# Mutating a nanobody against a DUF1819 family protein

The target is a DUF1819 family protein from Flavobacteriaceae.

Target sequence: MIAEKKYNFSFTAASLRTREFVLVAKHLFENSVEDVESALGNGKKATGRRYFKEMYKWIDTLTKGQIKALLEGSYKVQNEITFIAACKHFHFIRDFIIEVVREKYLVYDYEITDGDYISFFRRKAEYHPEMNKLTEVTQKKVKQVTFKILEQAGLINNVRSKMIQPQIIESETRKAILADNAELFKIFLLSDFDIENLKA

Starting nanobody, numbered sequentially along its chain: QVQLVESGGGLVQAGGTLKLSCAASGSDDVIVAMAWYRQAPGKQRELVASIIGSTFINYADSVKGRFTISKDNAENTLYLRMNSLKPEDTAVYYCKATAHFDSRFYDYWGQGTQVTVSS

This is the structural model for those sequences.
Amino acid sequence: MIAEKKYNFSFTAASLRTREFVLVAKHLFENSVEDVESALGNGKKATGRRYFKEMYKWIDTLTKGQIKALLEGSYKVQNEITFIAACKHFHFIRDFIIEVVREKYLVYDYEITDGDYISFFRRKAEYHPEMNKLTEVTQKKVKQVTFKILEQAGLINNVRSKMIQPQIIESETRKAILADNAELFKIFLLSDFDIENLKA
Amino acid sequence: QVQLVESGGGLVQAGGTLKLSCAASGSDDVIVAMAWYRQAPGKQRELVASIIGSTFINYADSVKGRFTISKDNAENTLYLRMNSLKPEDTAVYYCKATAHFDSRFYDYWGQGTQVTVSS
């Protein structure tokens, strides 16, 4: 777990945009998408430019194997790779999943409460002084984006009830994680025991 | 508009080392790829090494194990460390950057830096 780096809270995209993320990857690696910025911004090119810049940063976190899975995989594989990229880029979200969602899941505590989030936020703020400079508006957006990404990744059923869901990872995604860093399995809520078994 | 400034070329003995630099500047465009090319007298310009983003590196077979490409993302500066230089590495080395703007890719070239390897 990488706990000491400064957190990035610069959200341009407020959610996983898996279909658009795939378009950006195809544009970059296959040159197969005409007018990608218009597609990203739903006809608004300035908006699309901002999304392209952010999604490029997410893509830059991925290994060659993860990019291949993103370009060639099923939608479920593509969504899993997009989720990996989001967690590699937004360490606050990664740490919330690993330290709160996963820990609760592994002891059969399936409901994420507001108290769980507030406690985590306060704990991290002790070691991340940049969090103390966030406005109330930004703090609300950080929470909103965090749970939206969890919902879209299938870690919770929805943003209202926040019930943790069992995880089934596609084989292509498992292979791409193993070639990178097996610790990434923790964002899919796997126990240390399960992770060691996959490495064998 | 992207501007590329190369440096680090020169004369070196066979077996020696040089480090080339290429600084990219000029606009808000996203620099999505950078590369080193070289052109020896009487030959076609050829790819030496390329990098997409920070992680997708390719080398020409003739330089694998001897040359290392790297990029400083904060400064948009591309490097080529050339070890175990051979006379056949003598060429003008060109930096290329590929920028993305308005859903299109634009290639920009530096003016080149001479590398001469004596035996």

All structures here are computer-generated, and all binding effects are predicted from them rather than measured.

## Round 1: F56Y + D102T

Q: Should the F56Y + D102T variant bind worse than the starting design, our first template?

A: No, it is predicted to bind about as well. In CDR2, tyrosine keeps phenylalanine's packing against target F29, K64 and I67 but loses T63. In CDR3, threonine removes a negative charge near target E37 and trades a salt bridge to target K45 for simple packing. These effects may cancel, and neither mutation is kept.

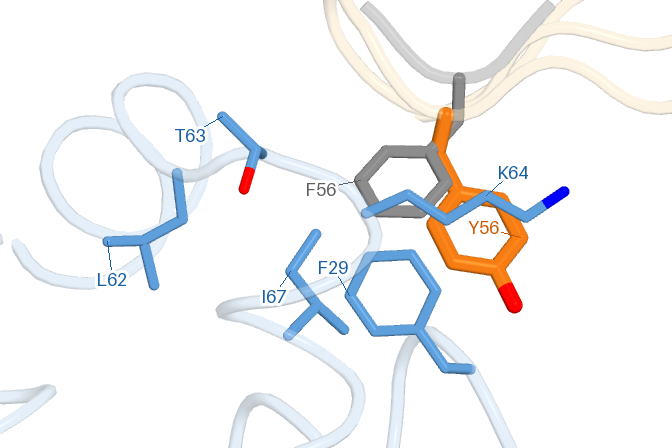
F56Y beside target F29, L62, T63, K64 and I67, with the old side chain gray, the new one orange and target residues blue. In every panel, a dashed line is a polar contact in that particular model; only those that persist from model to model count as bonds in the text.

## Round 2: I31V

Q: Which label fits I31V: beneficial, detrimental or neutral?

A: Neutral, by prediction. This CDR1 isoleucine only grazes target Y56, and valine, one carbon smaller, does the same. There seems to be little contact to lose, and the template keeps I31.

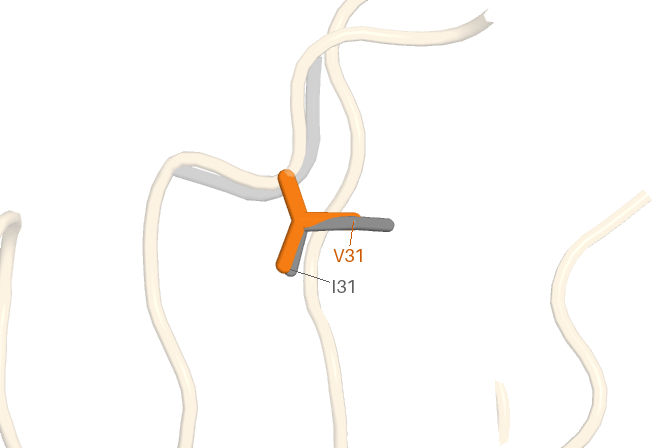
I31V, with no target residue close enough to draw.

## Round 3: I31Y

Q: True or false: I31Y makes the nanobody a weaker binder.

A: True, predicted binding weakens. Isoleucine's light touch on target Y56 gives way to a complex that cannot be modelled reliably. Since valine is tolerated, the aromatic ring may be too bulky, though there are no contacts to confirm this. I31 stays.

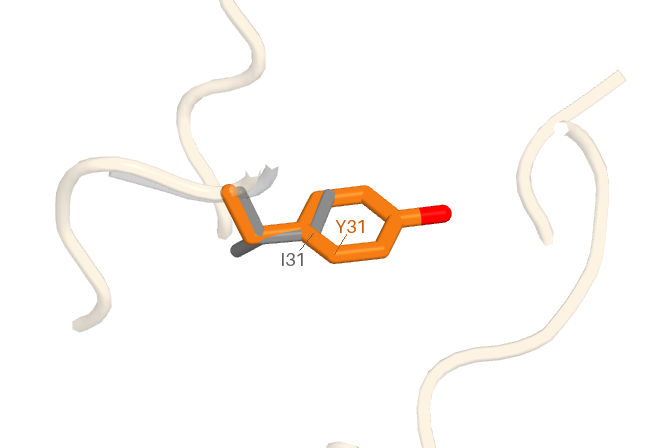
I31Y, with no target residue near enough to show.

## Round 4: I52L

Q: Is the I52L variant expected to keep, gain or lose binding?

A: It is expected to gain binding. Both isomers rest against target F29 from CDR2. Elsewhere, binder V32 loses contact with target F52, and binder I57 loses its backbone hydrogen bond to target K64. Leucine's branching may suit the aromatic ring better, but the contacts do not explain the gain. I52L enters the template.

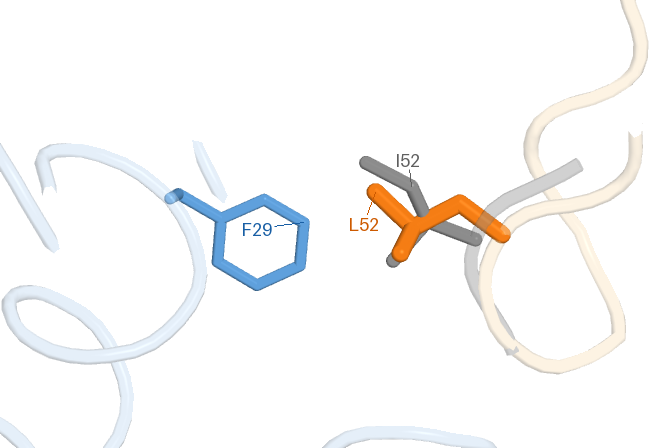
I52L beside target F29.

## Round 5: L52V + D102L

Q: Is complex formation favoured or disfavoured by L52V + D102L?

A: Favoured, according to the prediction. The shorter V52 loses steady contact with target F29. Binder L102 keeps aspartate's backbone hydrogen bond to target E37 and now packs against that residue, giving up both the charge repulsion and the salt bridge to target K45.

Nearby, binder H100 shifts from target E37 to hydrogen bonding with target R49, while binder S103 gains a hydrogen bond to E37. This CDR3 rearrangement could explain the gain, but this round alone cannot separate the mutations. Both are carried forward.

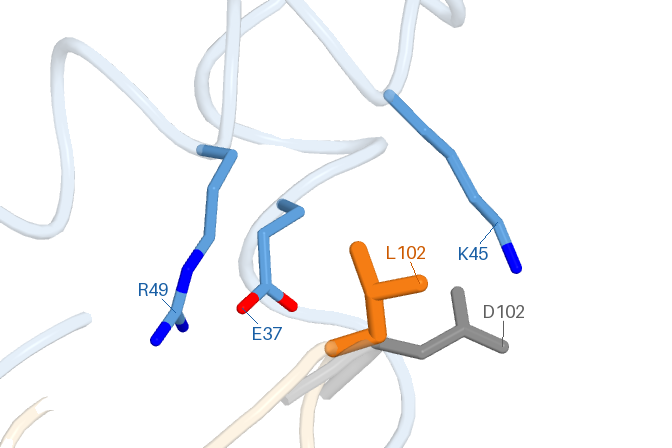
D102L among target E37, K45 and R49.

## Round 6: D29F + L102D

Q: Would you expect D29F + L102D to destabilise the complex?

A: Yes, the modelled complex is less stable. Binder position 29 in CDR1 stays marginal, brushing target K53 instead of R49. Aspartate at 102 regains its salt bridge to target K45 but again sits near the negative E37. The hydrogen bonds gained by binder H100 and S103 in round 5 disappear. Either mutation could contribute, and both are dropped.

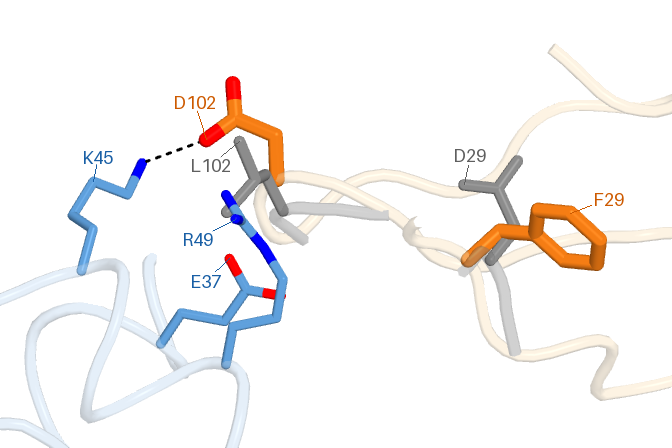
L102D + D29F, with target E37, K45 and R49.

## Round 7: D28N + G53E

Q: Should the D28N + G53E variant bind worse than the template?

A: Yes, it is predicted to bind far worse. In the template, binder D28 lightly touches target R49 and K53, and binder G53 just reaches target Y56 and D60. The variant has no dependable placement. Glutamate may crowd the space glycine leaves and repel D60, while asparagine removes a charge that complements the basic pair. Neither effect is isolated, and the template stands.

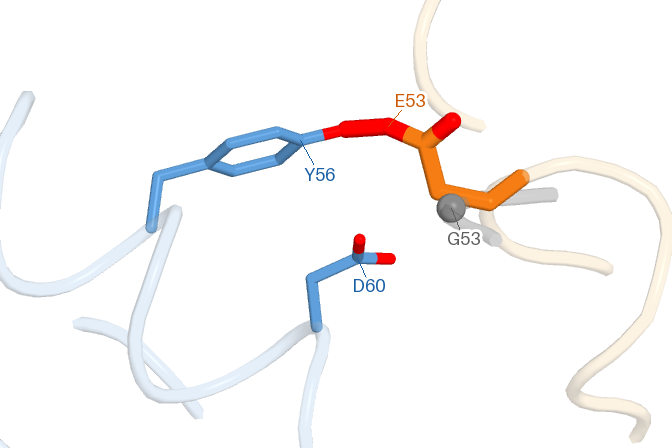
G53E near target Y56 and D60.

## Round 8: L102D

Q: Is L102D on its own beneficial, detrimental or neutral?

A: Strongly detrimental, the prediction says. Aspartate forms salt bridges with target K45 and R49, yet loses leucine's packing and backbone hydrogen bond with target E37 and puts a like charge beside it. Binder H100 again loses its hydrogen bonds to R49, and binder S103 loses a bond to E37.

This single change supports position 102 as the source of round 5's gain. Salt bridges apparently cannot make up for a poor fit against E37, so L102 stays.

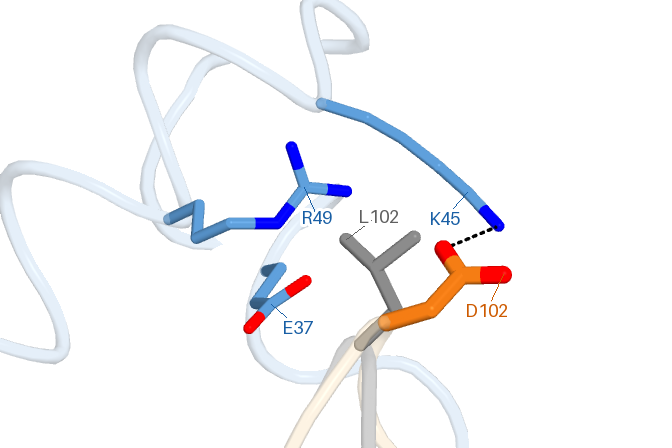
L102D among target E37, K45 and R49.

## Round 9: H100W

Q: True or false: H100W weakens binding.

A: True, and the predicted loss is large. This CDR3 histidine hydrogen bonds to target H27 and R49 and lies against target H27 and F52. With tryptophan, no convincing binding arrangement emerges. The larger ring probably cannot fit the same space or reproduce histidine's polar contacts. H100 remains.

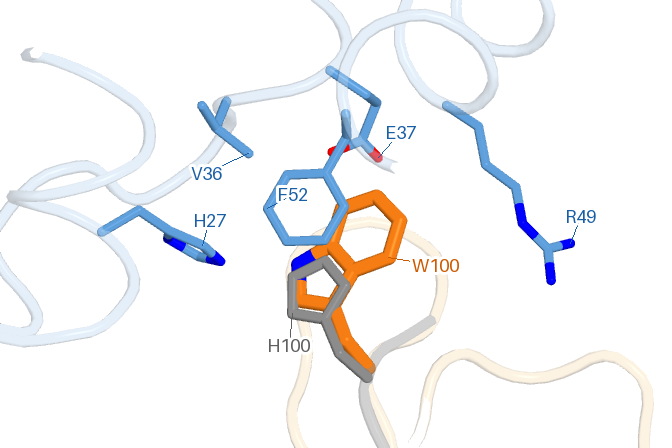
H100W with target H27, V36, E37, R49 and F52.

## Round 10: S103R

Q: Should we expect S103R to keep, gain or lose binding?

A: It is expected to lose a great deal. Binder S103 in CDR3 hydrogen bonds to the backbone of target V36 and holds target E37 through both backbone and side chain. The arginine variant cannot be positioned with confidence. Although its charge complements E37, arginine is probably too long to replace a small hydroxyl so near the target's backbone. S103 stays.

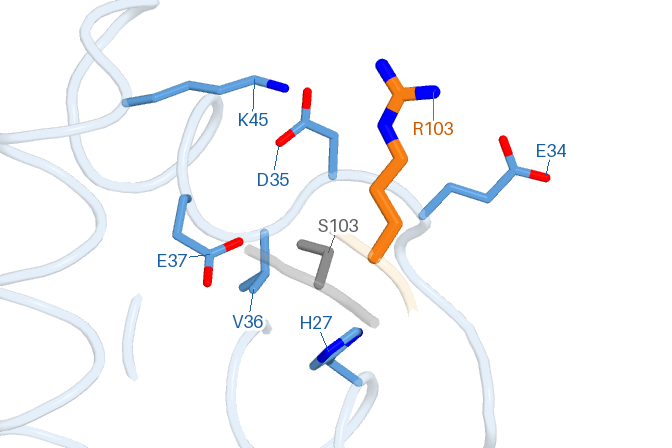
The S103R variant laid onto the template's pose, with target H27, E34, D35, V36, E37 and K45.

## Round 11: F105E

Q: Does F105E favour or disfavour complex formation?

A: It is predicted to disfavour it. Phenylalanine in CDR3 leans on target L28, whereas glutamate finds no lasting partner. Binder H100 also loses its hydrogen bonds to target R49. New contacts from binder T55 to target L62, T63 and K64 apparently fail to compensate in this template, which keeps F105.

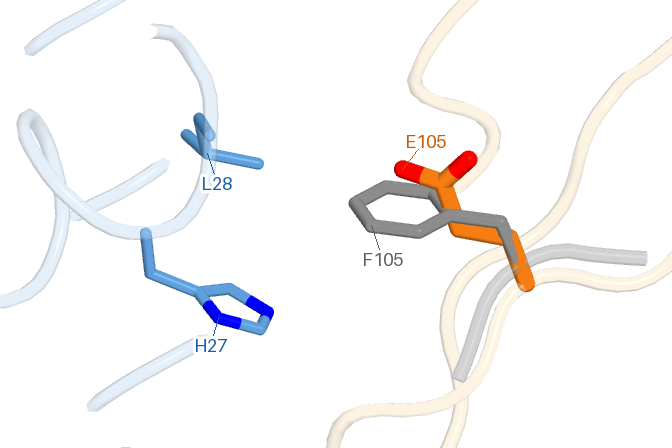
F105E beside target H27 and L28.

## Round 12: V52R

Q: Would you expect V52R to destabilise the complex?

A: No, the complex is predicted to be more stable. Valine makes no consistent target contact, while arginine packs against target F29 and hydrogen bonds to the backbone of target L28. Its long side chain seems to restore the contact that isoleucine and leucine offer, with a polar tip that adds an anchor. V52R joins the template.

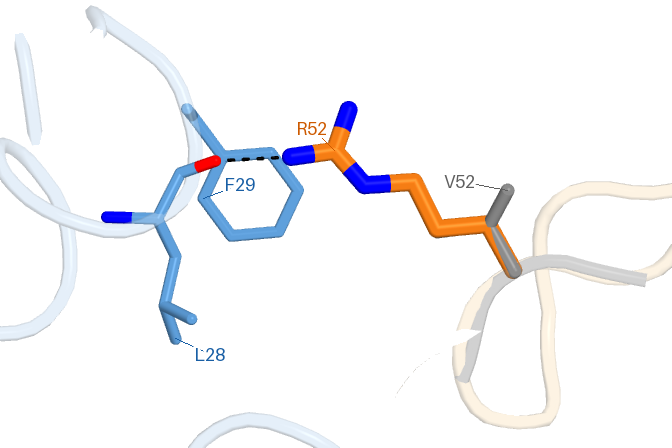
V52R beside target L28 and F29.

## Round 13: F56Y

Q: Should the variant with F56Y alone bind worse than the template?

A: No, computed binding is about the same. Either ring sits against target F29, K64 and I67, suggesting that the shared aromatic surface matters more than the hydroxyl. Binder T55 picks up contacts with target L62 and T63 to no clear benefit. F56 stays.

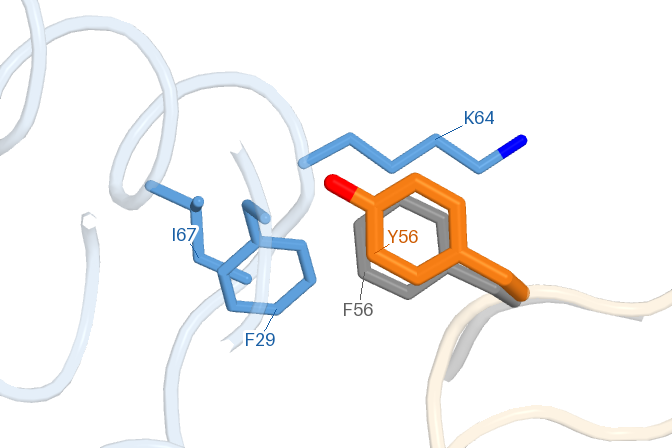
F56Y with target F29, K64 and I67.

## Round 14: V32T

Q: Choose one label for V32T: beneficial, detrimental or neutral.

A: The predicted effect is neutral. Threonine resembles valine in size and branching, and both pack against target Y56 from CDR1. Shape may matter more here than a fully nonpolar surface. The template retains V32.

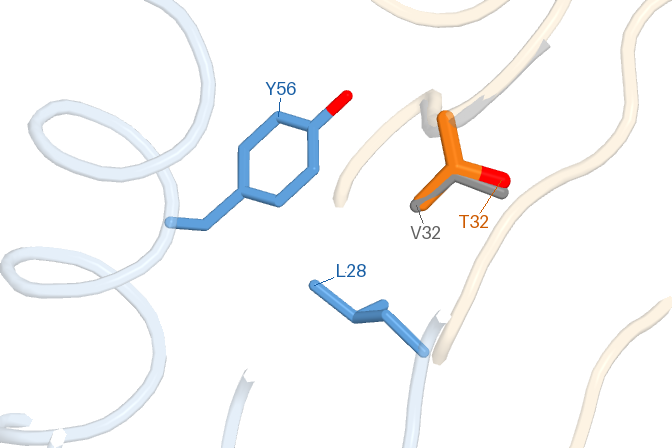
V32T near target L28 and Y56.

## Round 15: V30Q

Q: True or false: V30Q makes a weaker binder.

A: True, modelled binding falls. This CDR1 valine nestles against target F52, K53 and Y56, while glutamine keeps only Y56. Binder H100 also loses its hydrogen bonds to target R49. New polar contacts, including a salt bridge from binder D29 to R49, do not appear to offset this. The patch probably prefers a compact, nonpolar side chain, and V30 stays.

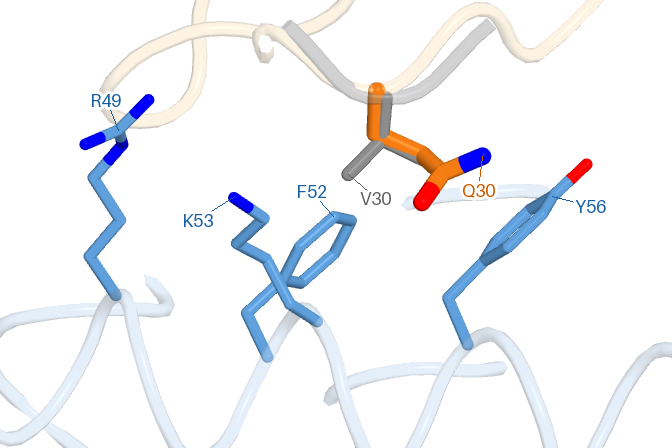
V30Q with target R49, F52, K53 and Y56.

## Round 16: F105E

Q: With R52 now in the template, is F105E expected to keep, gain or lose binding?

A: It is expected to keep it. Glutamate gives up phenylalanine's packing on target H27 and L28. Binder H100 loses its bonds to target R49, and binder S54 its backbone bond to target D60.

In return, binder D28 and I31 make backbone hydrogen bonds to target K53 and Y56, respectively, and binder D29 forms a salt bridge with R49. These CDR1 gains may explain the difference from round 11. With no improvement, F105 remains.

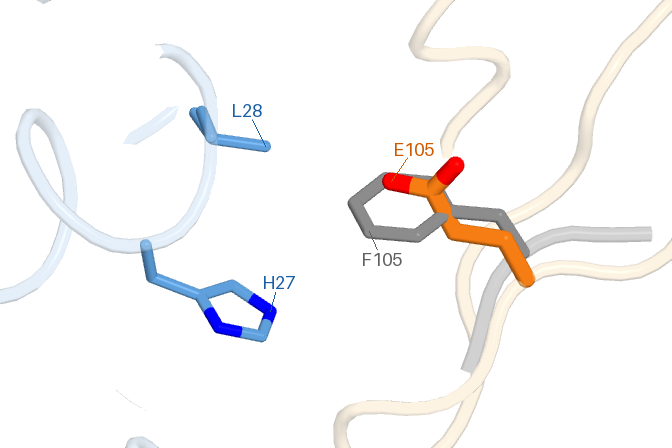
F105E near target H27 and L28.

## Round 17: L102Y

Q: Is complex formation favoured or disfavoured by L102Y?

A: It is predicted to be favoured. Tyrosine preserves leucine's backbone hydrogen bond and packing with target E37, and extends the packing to target K45 and R49. These charged residues all have hydrocarbon stretches, which a broad, neutral ring can plausibly cover without repelling E37. L102Y is kept.

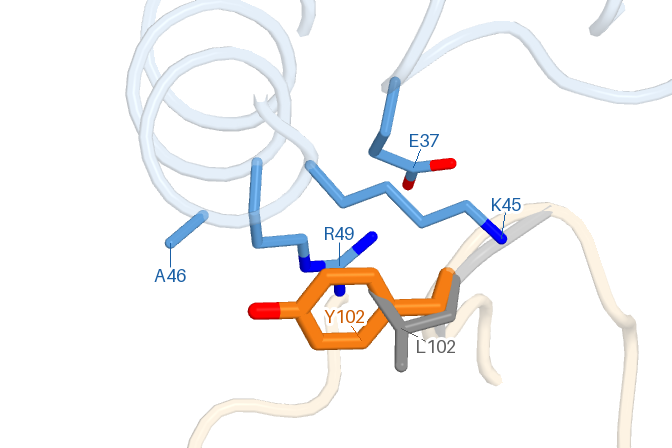
L102Y among target E37, K45, A46 and R49.

## What this target wants from a binder

The best design carries I52R + D102Y relative to the start. It is predicted to bind far better than the starting nanobody, and its interface is modelled with confidence.

Final sequence: QVQLVESGGGLVQAGGTLKLSCAASGSDDVIVAMAWYRQAPGKQRELVASIRGSTFINYADSVKGRFTISKDNAENTLYLRMNSLKPEDTAVYYCKATAHFYSRFYDYWGQGTQVTVSS

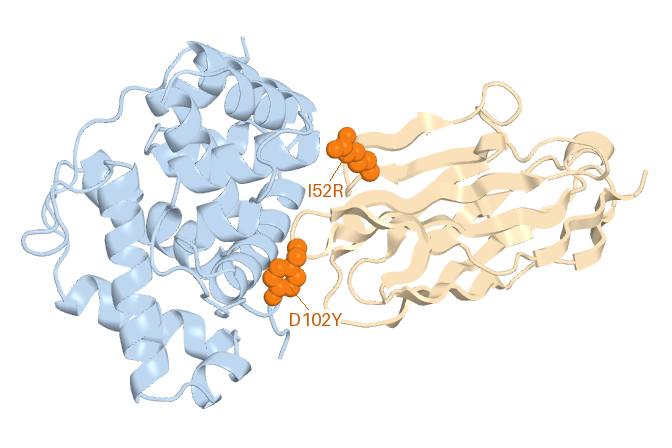
The final complex, with the target pale blue, the binder pale orange and the side chains changed by I52R + D102Y as orange spheres.

In CDR3, the predictions favour a large, uncharged side chain at binder position 102, with tyrosine the best of those tried against target E37, K45 and R49. Removing the charge may not be enough, since threonine, tested alongside F56Y, brings no gain. They also favour keeping binder H100 against target H27, R49 and F52, and the small S103 against target V36 and E37. Binder F105 covers target H27 and L28, though its importance depends on the template.

In CDR2, they favour arginine at 52 to reach target L28 and F29, and accept either phenylalanine or tyrosine at 56. Binder S54 hydrogen bonds to target D60 but is never varied. In CDR1, valine at 30 suits target F52 and Y56, while position 32 takes valine or threonine.

The predictions argue against aspartate at binder position 102, glutamine at 30, the bulky replacements I31Y, H100W and S103R, and the combination D28N + G53E.